Designing a Minibinder for a Burkholderiaceae Surface Antigen Domain-Containing Protein

The target was a surface antigen domain-containing protein from Burkholderiaceae.

Target sequence: MLPRPSDPTASPVRPALRAAVTGALGAALLFAAAAPAQAYFDNYLSGTIIGTLNDKEGASLAKSVRTALNDTADGKTVEWTFPAAGRRQQIDGTITPIESKTDKGQPCRRLKSDLKRGSAEEHWSGWFCKQSNGQWKSRQVAD

Starting binder sequence: MSEEKKKKLKKYLSLFSEEEFEEIKKETGGNIFKFGFALEEIISQHSEEDGEEFMDIFEEMLFPQ

Predicted structure:
């Protein structure tokens, strides 16, 4: 039973005779199928600015997001910059609340953001709702 | 992120094929939050608790403490 090295992620093998053992191989195939899905997800995040922030960059962005959520009027923009540090390039960003409403008894705000780092540029938007403990959490809100 | 959270993330992501991820990325227009919420919605059809846990992990990846 050597047609597929079950340990490496490399090439599967195939004869029709082995197809009859699909039950056991089904479990192995599920793990093998999961590897491409995990790789796609990791590649998507690694191609974004927000998915590649280190702890200091992320904490600084989160603080600016909280300023936008707590203190910034709809239509007004918070400008955010994280300076270059070593090999890490400067990040420039904007965060703008664009809509506010109450949903499920919570104040909710929709943010729009533009981020730029080197030649990379990206845009995101999302809803954030104020929890009973006073913290903001991203969640779905019907448009 | 803890090893337990990494293992749970792999489990949740295994519910999706590459084709499904690509379709969801197109449908959400490159908006990383809409992408995450679309995944959460599908996971929640299986288990509301799993969907909530996925979204907590996903948000922690974007906004680390």

All structures, and every verdict on whether a swap strengthened, weakened or maintained binding, came from computation rather than measurement.

1. Swapping the binder's phenylalanine 58 to lysine, in helix 4, was predicted to impair binding. Phe58 had rested against the target's Phe41, whereas the lysine variant could not be placed reliably on the target. A flexible, charged side chain is probably a poor substitute for a ring that covers an aromatic surface. The starting design remained the parent sequence, the one on which the next variant was built.

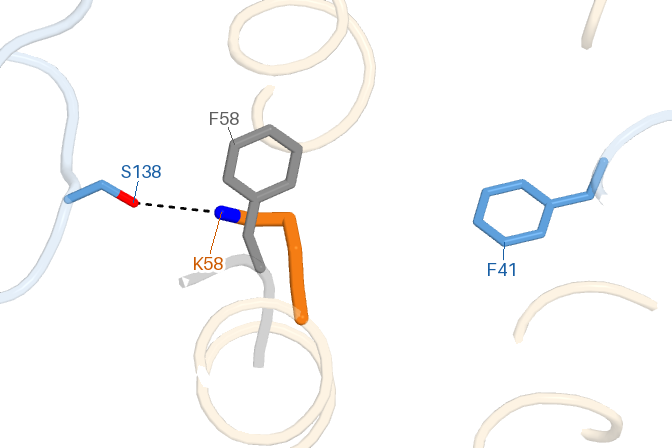
Binder phenylalanine 58 to lysine, with the old side chain in gray, the new one in orange, and target Phe41 and Ser138 in blue. Dashes in these pictures mark polar contacts in a single prediction; the text counts only contacts that most of the models share.

2. Changing glutamate 41 to histidine in the binder's helix 3 left predicted affinity about the same. The glutamate had only grazed target Gln140, and the histidine found no lasting partner, so there seemed little to lose. Binder Lys34 also ceased to lie near the like-charged target Arg110, without evident benefit. The swap was not kept.

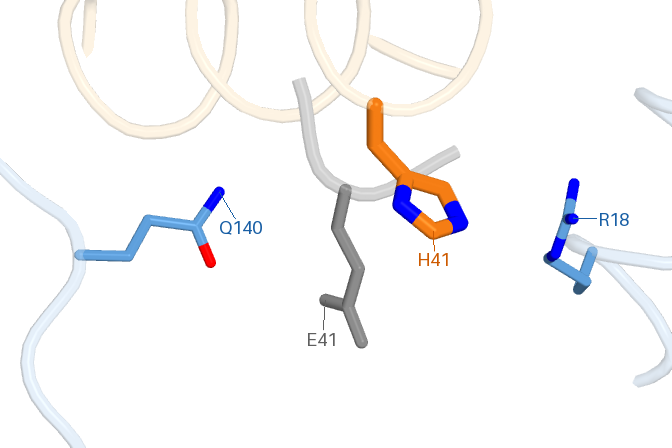
Binder glutamate 41 to histidine, shown with target Arg18 and Gln140.

3. Computed binding went up with phenylalanine 33 to isoleucine, also in helix 3. The ring had touched target Trp124, Phe128 and Ser138, while isoleucine kept only Trp124. Elsewhere, binder Lys34 no longer sat near target Arg110, and binder Phe63 lost touch with target Ala62. A compact hydrophobic side chain may fit this site more comfortably, even though it reaches less of the target. This variant became the parent sequence.

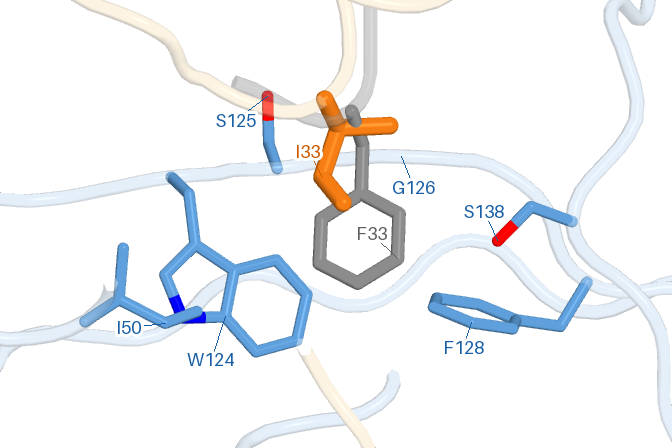
Binder phenylalanine 33 to isoleucine, among target residues including Trp124, Phe128 and Ser138.

4. Two swaps came together, phenylalanine 16 to serine in a loop and lysine 25 to proline in helix 2, and predicted affinity decreased sharply. Binder Phe16 had brushed target Ala37, and binder Lys25 had lain against target Tyr44. The variant gave no trustworthy bound arrangement. Proline lacks the backbone amide hydrogen that helices use for hydrogen bonding, so damage to helix 2 is plausible, but the swaps were not tested separately. Both were dropped.

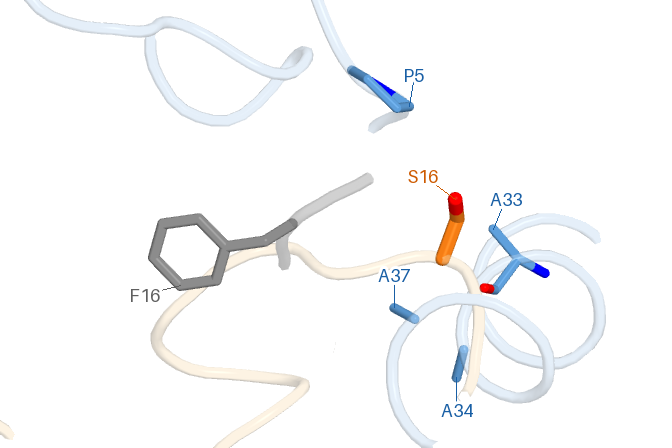
Binder phenylalanine 16 to serine, with the variant laid onto the parent's pose and target Pro5, Ala33, Ala34 and Ala37 drawn.

5. Lysine 25 to methionine in helix 2, paired with glutamate 59 to serine in helix 4, was predicted to destabilize the complex greatly. Methionine kept the contact with target Tyr44 and added Tyr40. Binder Glu59, however, had pressed against target Lys137 and Ser138 and hydrogen-bonded to the latter's backbone and side chain, whereas the short serine scarcely reached Ser138. That loss is a likely cause, although the methionine could also have contributed. Neither swap was retained.

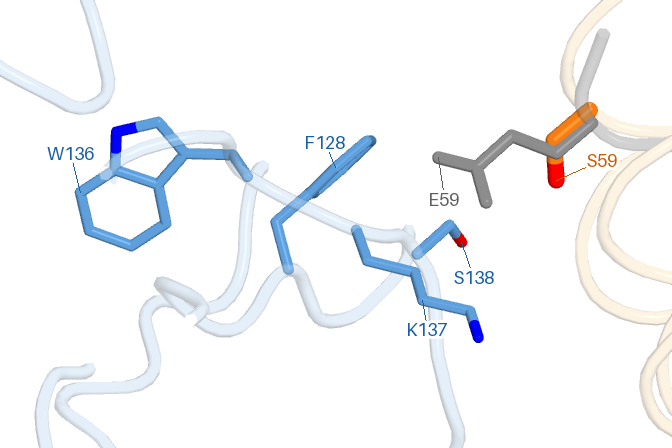
Binder glutamate 59 to serine, shown with target Phe128, Trp136, Lys137 and Ser138.

6. With glutamate 23 to aspartate, in helix 2, computed binding held steady. Neither side chain made a persistent contact with the target, and the swap preserved the negative charge while removing just one methylene group. The parent sequence stayed as it was.

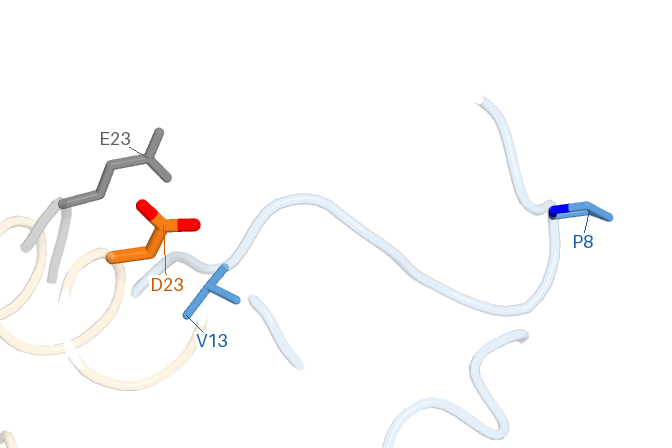
Binder glutamate 23 to aspartate, shown with target Pro8 and Val13.

7. Predicted affinity decreased steeply with phenylalanine 63 to isoleucine, in the loop after helix 4. Phe63 had nestled among the target's Ile50, Val65, Trp124 and Phe128. Isoleucine reached only Ile50 and Ala62, and the binder shifted on the target. Hydrophobic character alone was apparently insufficient here, where a large, flat ring could span both aliphatic and aromatic neighbors. The variant was set aside.

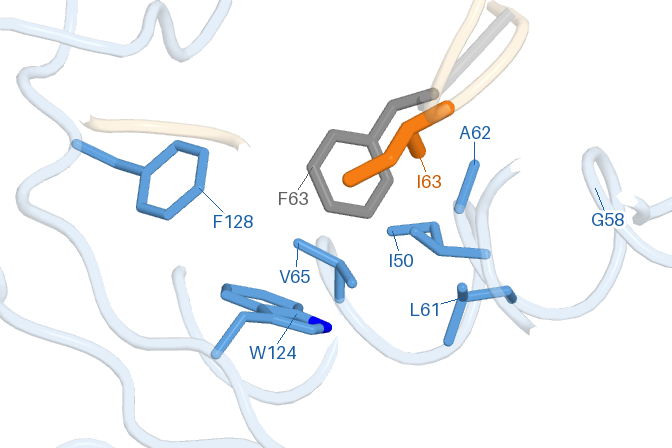
Binder phenylalanine 63 to isoleucine, among target residues including Ile50, Ala62, Val65, Trp124 and Phe128.

8. At the same loop position, phenylalanine 63 to glutamine was predicted to impair binding severely. Glutamine made only glancing contact with target Ala62 and Val65. Binder Leu13, Gly30 and Ile32 picked up contacts with target Gln38, Tyr44 and Leu45, respectively, while binder Met61 lost Leu45. A polar amide is ill suited to a hydrophobic patch, and together with the isoleucine result this suggested that the ring's size and shape mattered. Phe63 stayed.

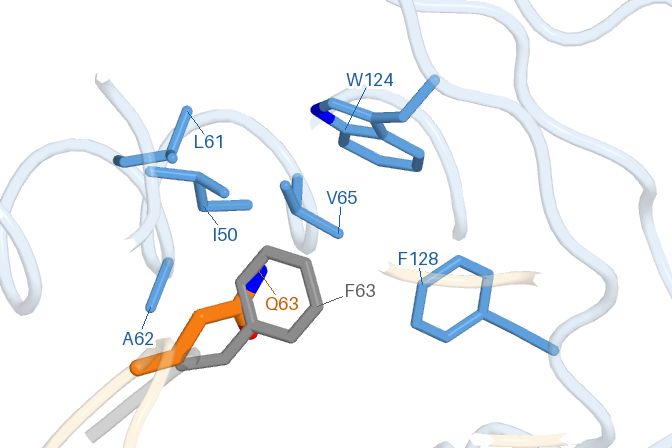
Binder phenylalanine 63 to glutamine, among target residues including Ile50, Ala62, Val65 and Trp124.

9. Changing isoleucine 33 to arginine in helix 3 sent computed binding far down. Beyond target Trp124, arginine reached Gly126 and Phe128 and hydrogen-bonded to Ser138 and the Trp127 backbone. But the binder moved. Although its Gly30 and Ile32 gained contacts, its Asn31 lost hydrogen bonding to target Ser125, as did its Glu59 to the target's Ser138 backbone. As with phenylalanine here, greater reach seemed to come with a poorer fit, and partly burying a charge may have added to the cost. Ile33 was retained.

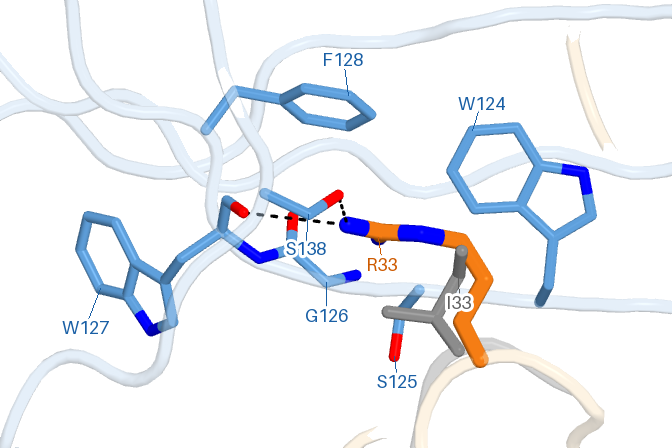
Binder isoleucine 33 to arginine, shown with target Trp124 through Phe128 and Ser138.

10. Lysine 10 to threonine, in helix 1, made no appreciable difference to predicted affinity. Lysine had leaned on target Gln38, and threonine hydrogen-bonded to it instead, while binder Ile33 gained contact with target Ser125. A new hydrogen bond must replace bonds to water, which may explain the even trade. The swap was not carried forward.

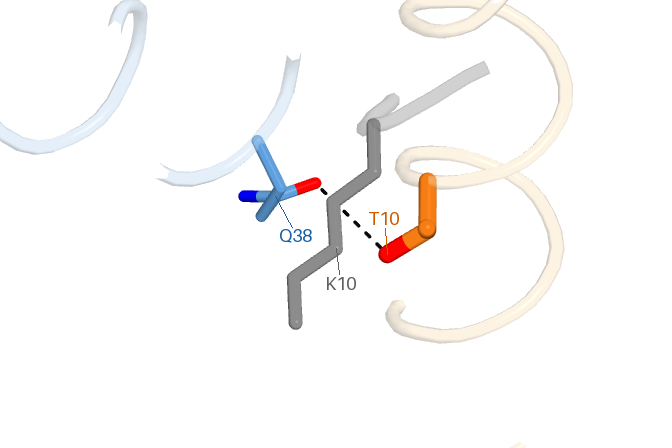
Binder lysine 10 to threonine, shown with target Gln38.

11. A variant combining serine 17 to lysine, in a loop, with isoleucine 24 to leucine, in helix 2, was predicted to preserve binding. Neither position engaged the target consistently before or after, so the added charge and altered branching presumably had little to act on. The parent sequence was unchanged.

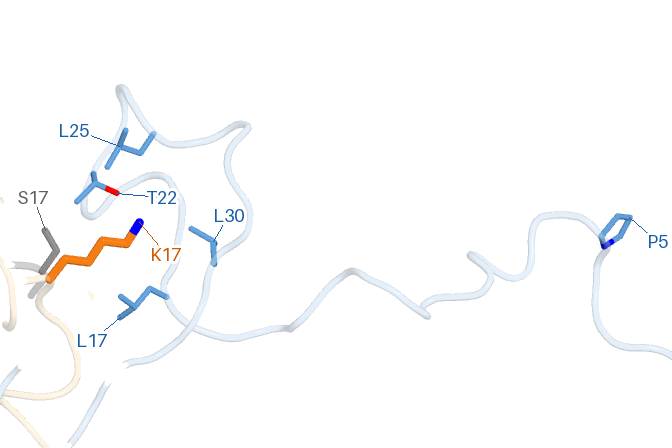
Binder serine 17 to lysine, shown with target Pro5, Leu17, Thr22, Leu25 and Leu30.

12. Computed binding stayed about level when glutamate 23 to asparagine, in helix 2, accompanied lysine 34 to glutamine, in helix 3. Position 23 still had no regular partner. Lys34 had skimmed target Ser125, and glutamine formed a hydrogen bond to that residue's backbone. The binder also shifted, and its Ile33 met Ser125. These added contacts brought no clear advantage, and neither swap was adopted.

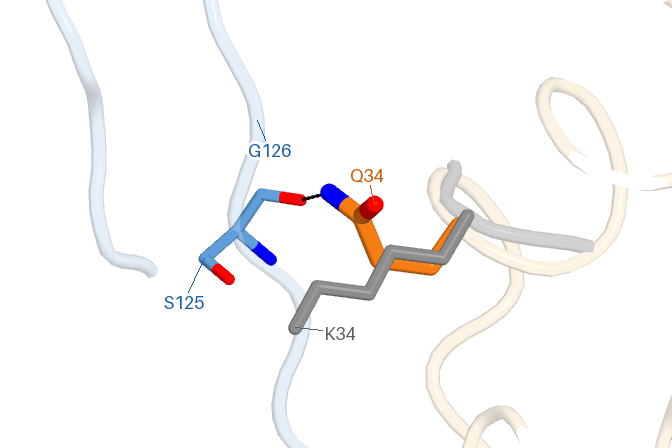
Binder lysine 34 to glutamine, shown with target Ser125 and Gly126.

13. Phenylalanine 37 to histidine, in helix 3, was predicted to stabilize the complex greatly. Both rings lay along target Ser138, Arg139 and Gln140, but histidine also hydrogen-bonded to Ser138. The binder shifted, and its Glu59 gave up its bond to the Ser138 side chain. This stretch of the target is polar, so a ring with nitrogen atoms probably suited it better, keeping a flat packing surface while satisfying the serine hydroxyl. The variant, now carrying Ile33 and His37, became the parent sequence.

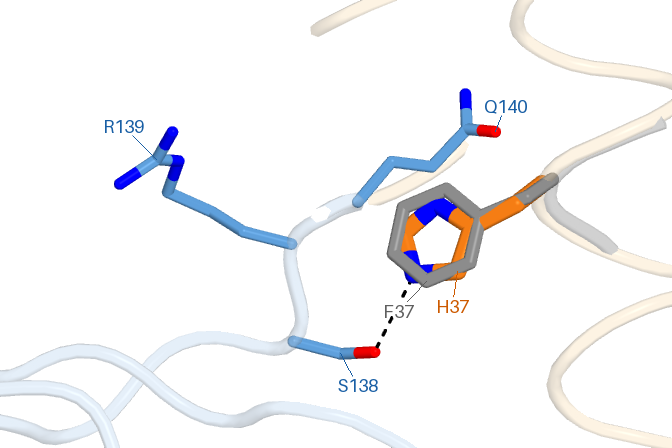
Binder phenylalanine 37 to histidine, shown with target Ser138, Arg139 and Gln140.

14. Phenylalanine 21 to methionine in helix 2 and isoleucine 32 to valine in helix 3 were made together, and predicted affinity increased. Methionine kept the contacts with target Ala37 and Tyr40, while position 32 exchanged target Tyr44 for Ile50. Binder Leu13 gained target Gln38, and binder Leu39 gained target Phe41. Meanwhile, binder Glu22 lost its hydrogen bond to target Tyr40, and binder Met61 parted from target Leu45. Smaller hydrophobic side chains may have let the helices settle differently, but neither swap can be credited alone. Both entered the parent sequence.

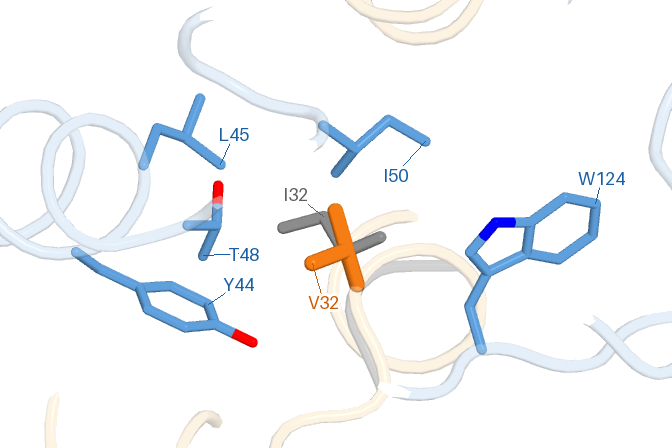
Binder isoleucine 32 to valine, among target residues including Tyr44, Leu45 and Ile50.

15. Swapping phenylalanine 58 to tyrosine in helix 4 left computed binding essentially unchanged. Tyrosine sat against target Phe41 as phenylalanine had, and a salt bridge appeared between binder Glu52 and target Lys137. Set beside the earlier lysine variant, this suggested that the site favored an aromatic ring and tolerated an added hydroxyl. The parent sequence kept Phe58.

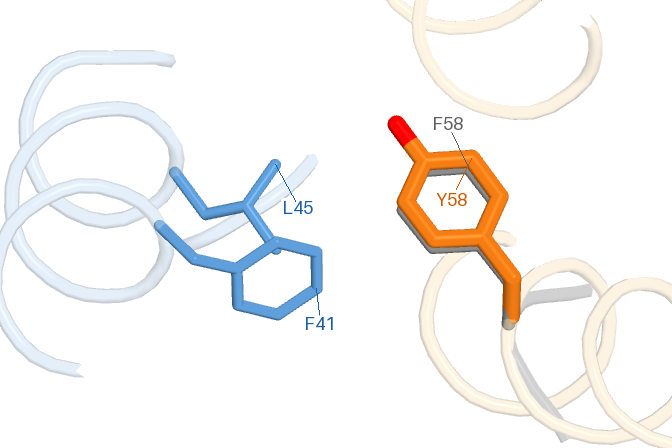
Binder phenylalanine 58 to tyrosine, shown with target Phe41 and Leu45.

16. Glutamate 18 to valine, in helix 2, was predicted neither to improve nor to impair binding. Each side chain touched target Pro36 and Tyr40. The contact therefore probably relied on the carbon portion of glutamate, which valine could replace, more than on its charge. The swap was not kept.

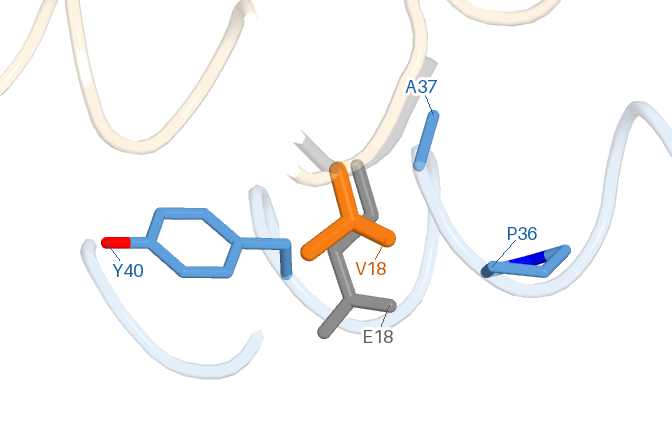
Binder glutamate 18 to valine, shown with target Pro36, Ala37 and Tyr40.

17. Predicted affinity was much the same after proline 64 to serine, in the binder's C-terminal loop. Both residues lay against target Gly58, and binder Met21 gained contact with target Phe41. Proline's rigid ring seemed dispensable here, unlike the aromatic ring of neighboring Phe63. The parent sequence stood.

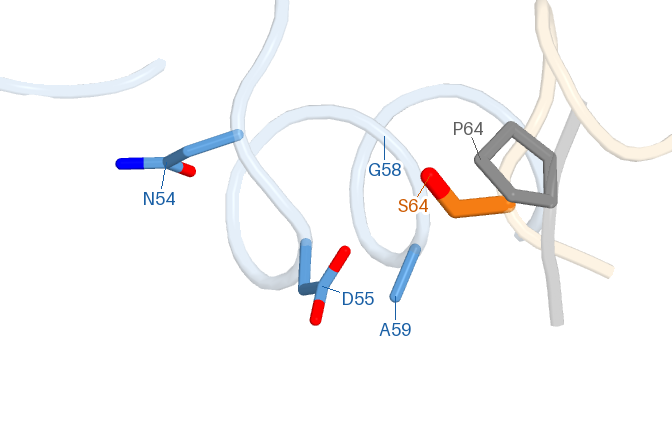
Binder proline 64 to serine, shown with target Asn54, Asp55, Gly58 and Ala59.

The best design overall was variant 14, which carried phenylalanine 21 to methionine, isoleucine 32 to valine, phenylalanine 33 to isoleucine and phenylalanine 37 to histidine. Its predicted binding was far better than that of the starting design, and its interface was modelled with confidence.

Final binder sequence: MSEEKKKKLKKYLSLFSEEEMEEIKKETGGNVIKFGHALEEIISQHSEEDGEEFMDIFEEMLFPQ

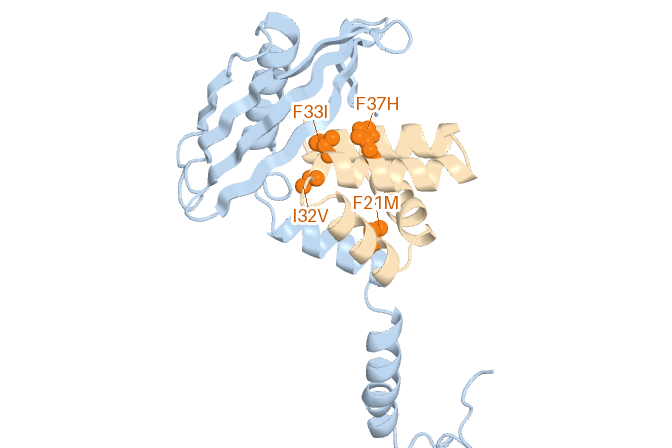
The whole final complex, with the target in pale blue, the binder in pale orange, and side chains that differ from the start as orange spheres.

The predictions favored a binder that placed aromatic rings on the target's hydrophobic surfaces. Binder position 63 did best with phenylalanine, which ended up among target Ile50, Leu61, Val65 and Trp124. Position 58 accepted phenylalanine or tyrosine against target Phe41, a residue also covered by binder Leu13, Phe35, Leu39 and Met61. Elsewhere, less bulk was preferred: isoleucine at position 33 beside target Trp124, and methionine at 21 with valine at 32, which were tested only as a pair.

Along the polar part of the site, the predictions favored side chains that combined packing with hydrogen bonding, most clearly histidine at binder position 37 beside target Ser138. In the final model, binder Glu59 bonded to the backbone of that serine, binder Asn31 bonded to target Ser125, and binder Asp56 formed a salt bridge with target Lys137, although none of these three was swapped on its own.

The swaps tried at binder positions 10, 17, 18, 23, 24, 34, 41 and 64 made little computed difference. The predictions argued against lysine at 58, arginine at 33, and isoleucine or glutamine at 63. They also disfavored serine at 16 combined with proline at 25, and methionine at 25 combined with serine at 59, which suggests keeping helix 2 free of proline and position 59 long enough to reach the target's backbone.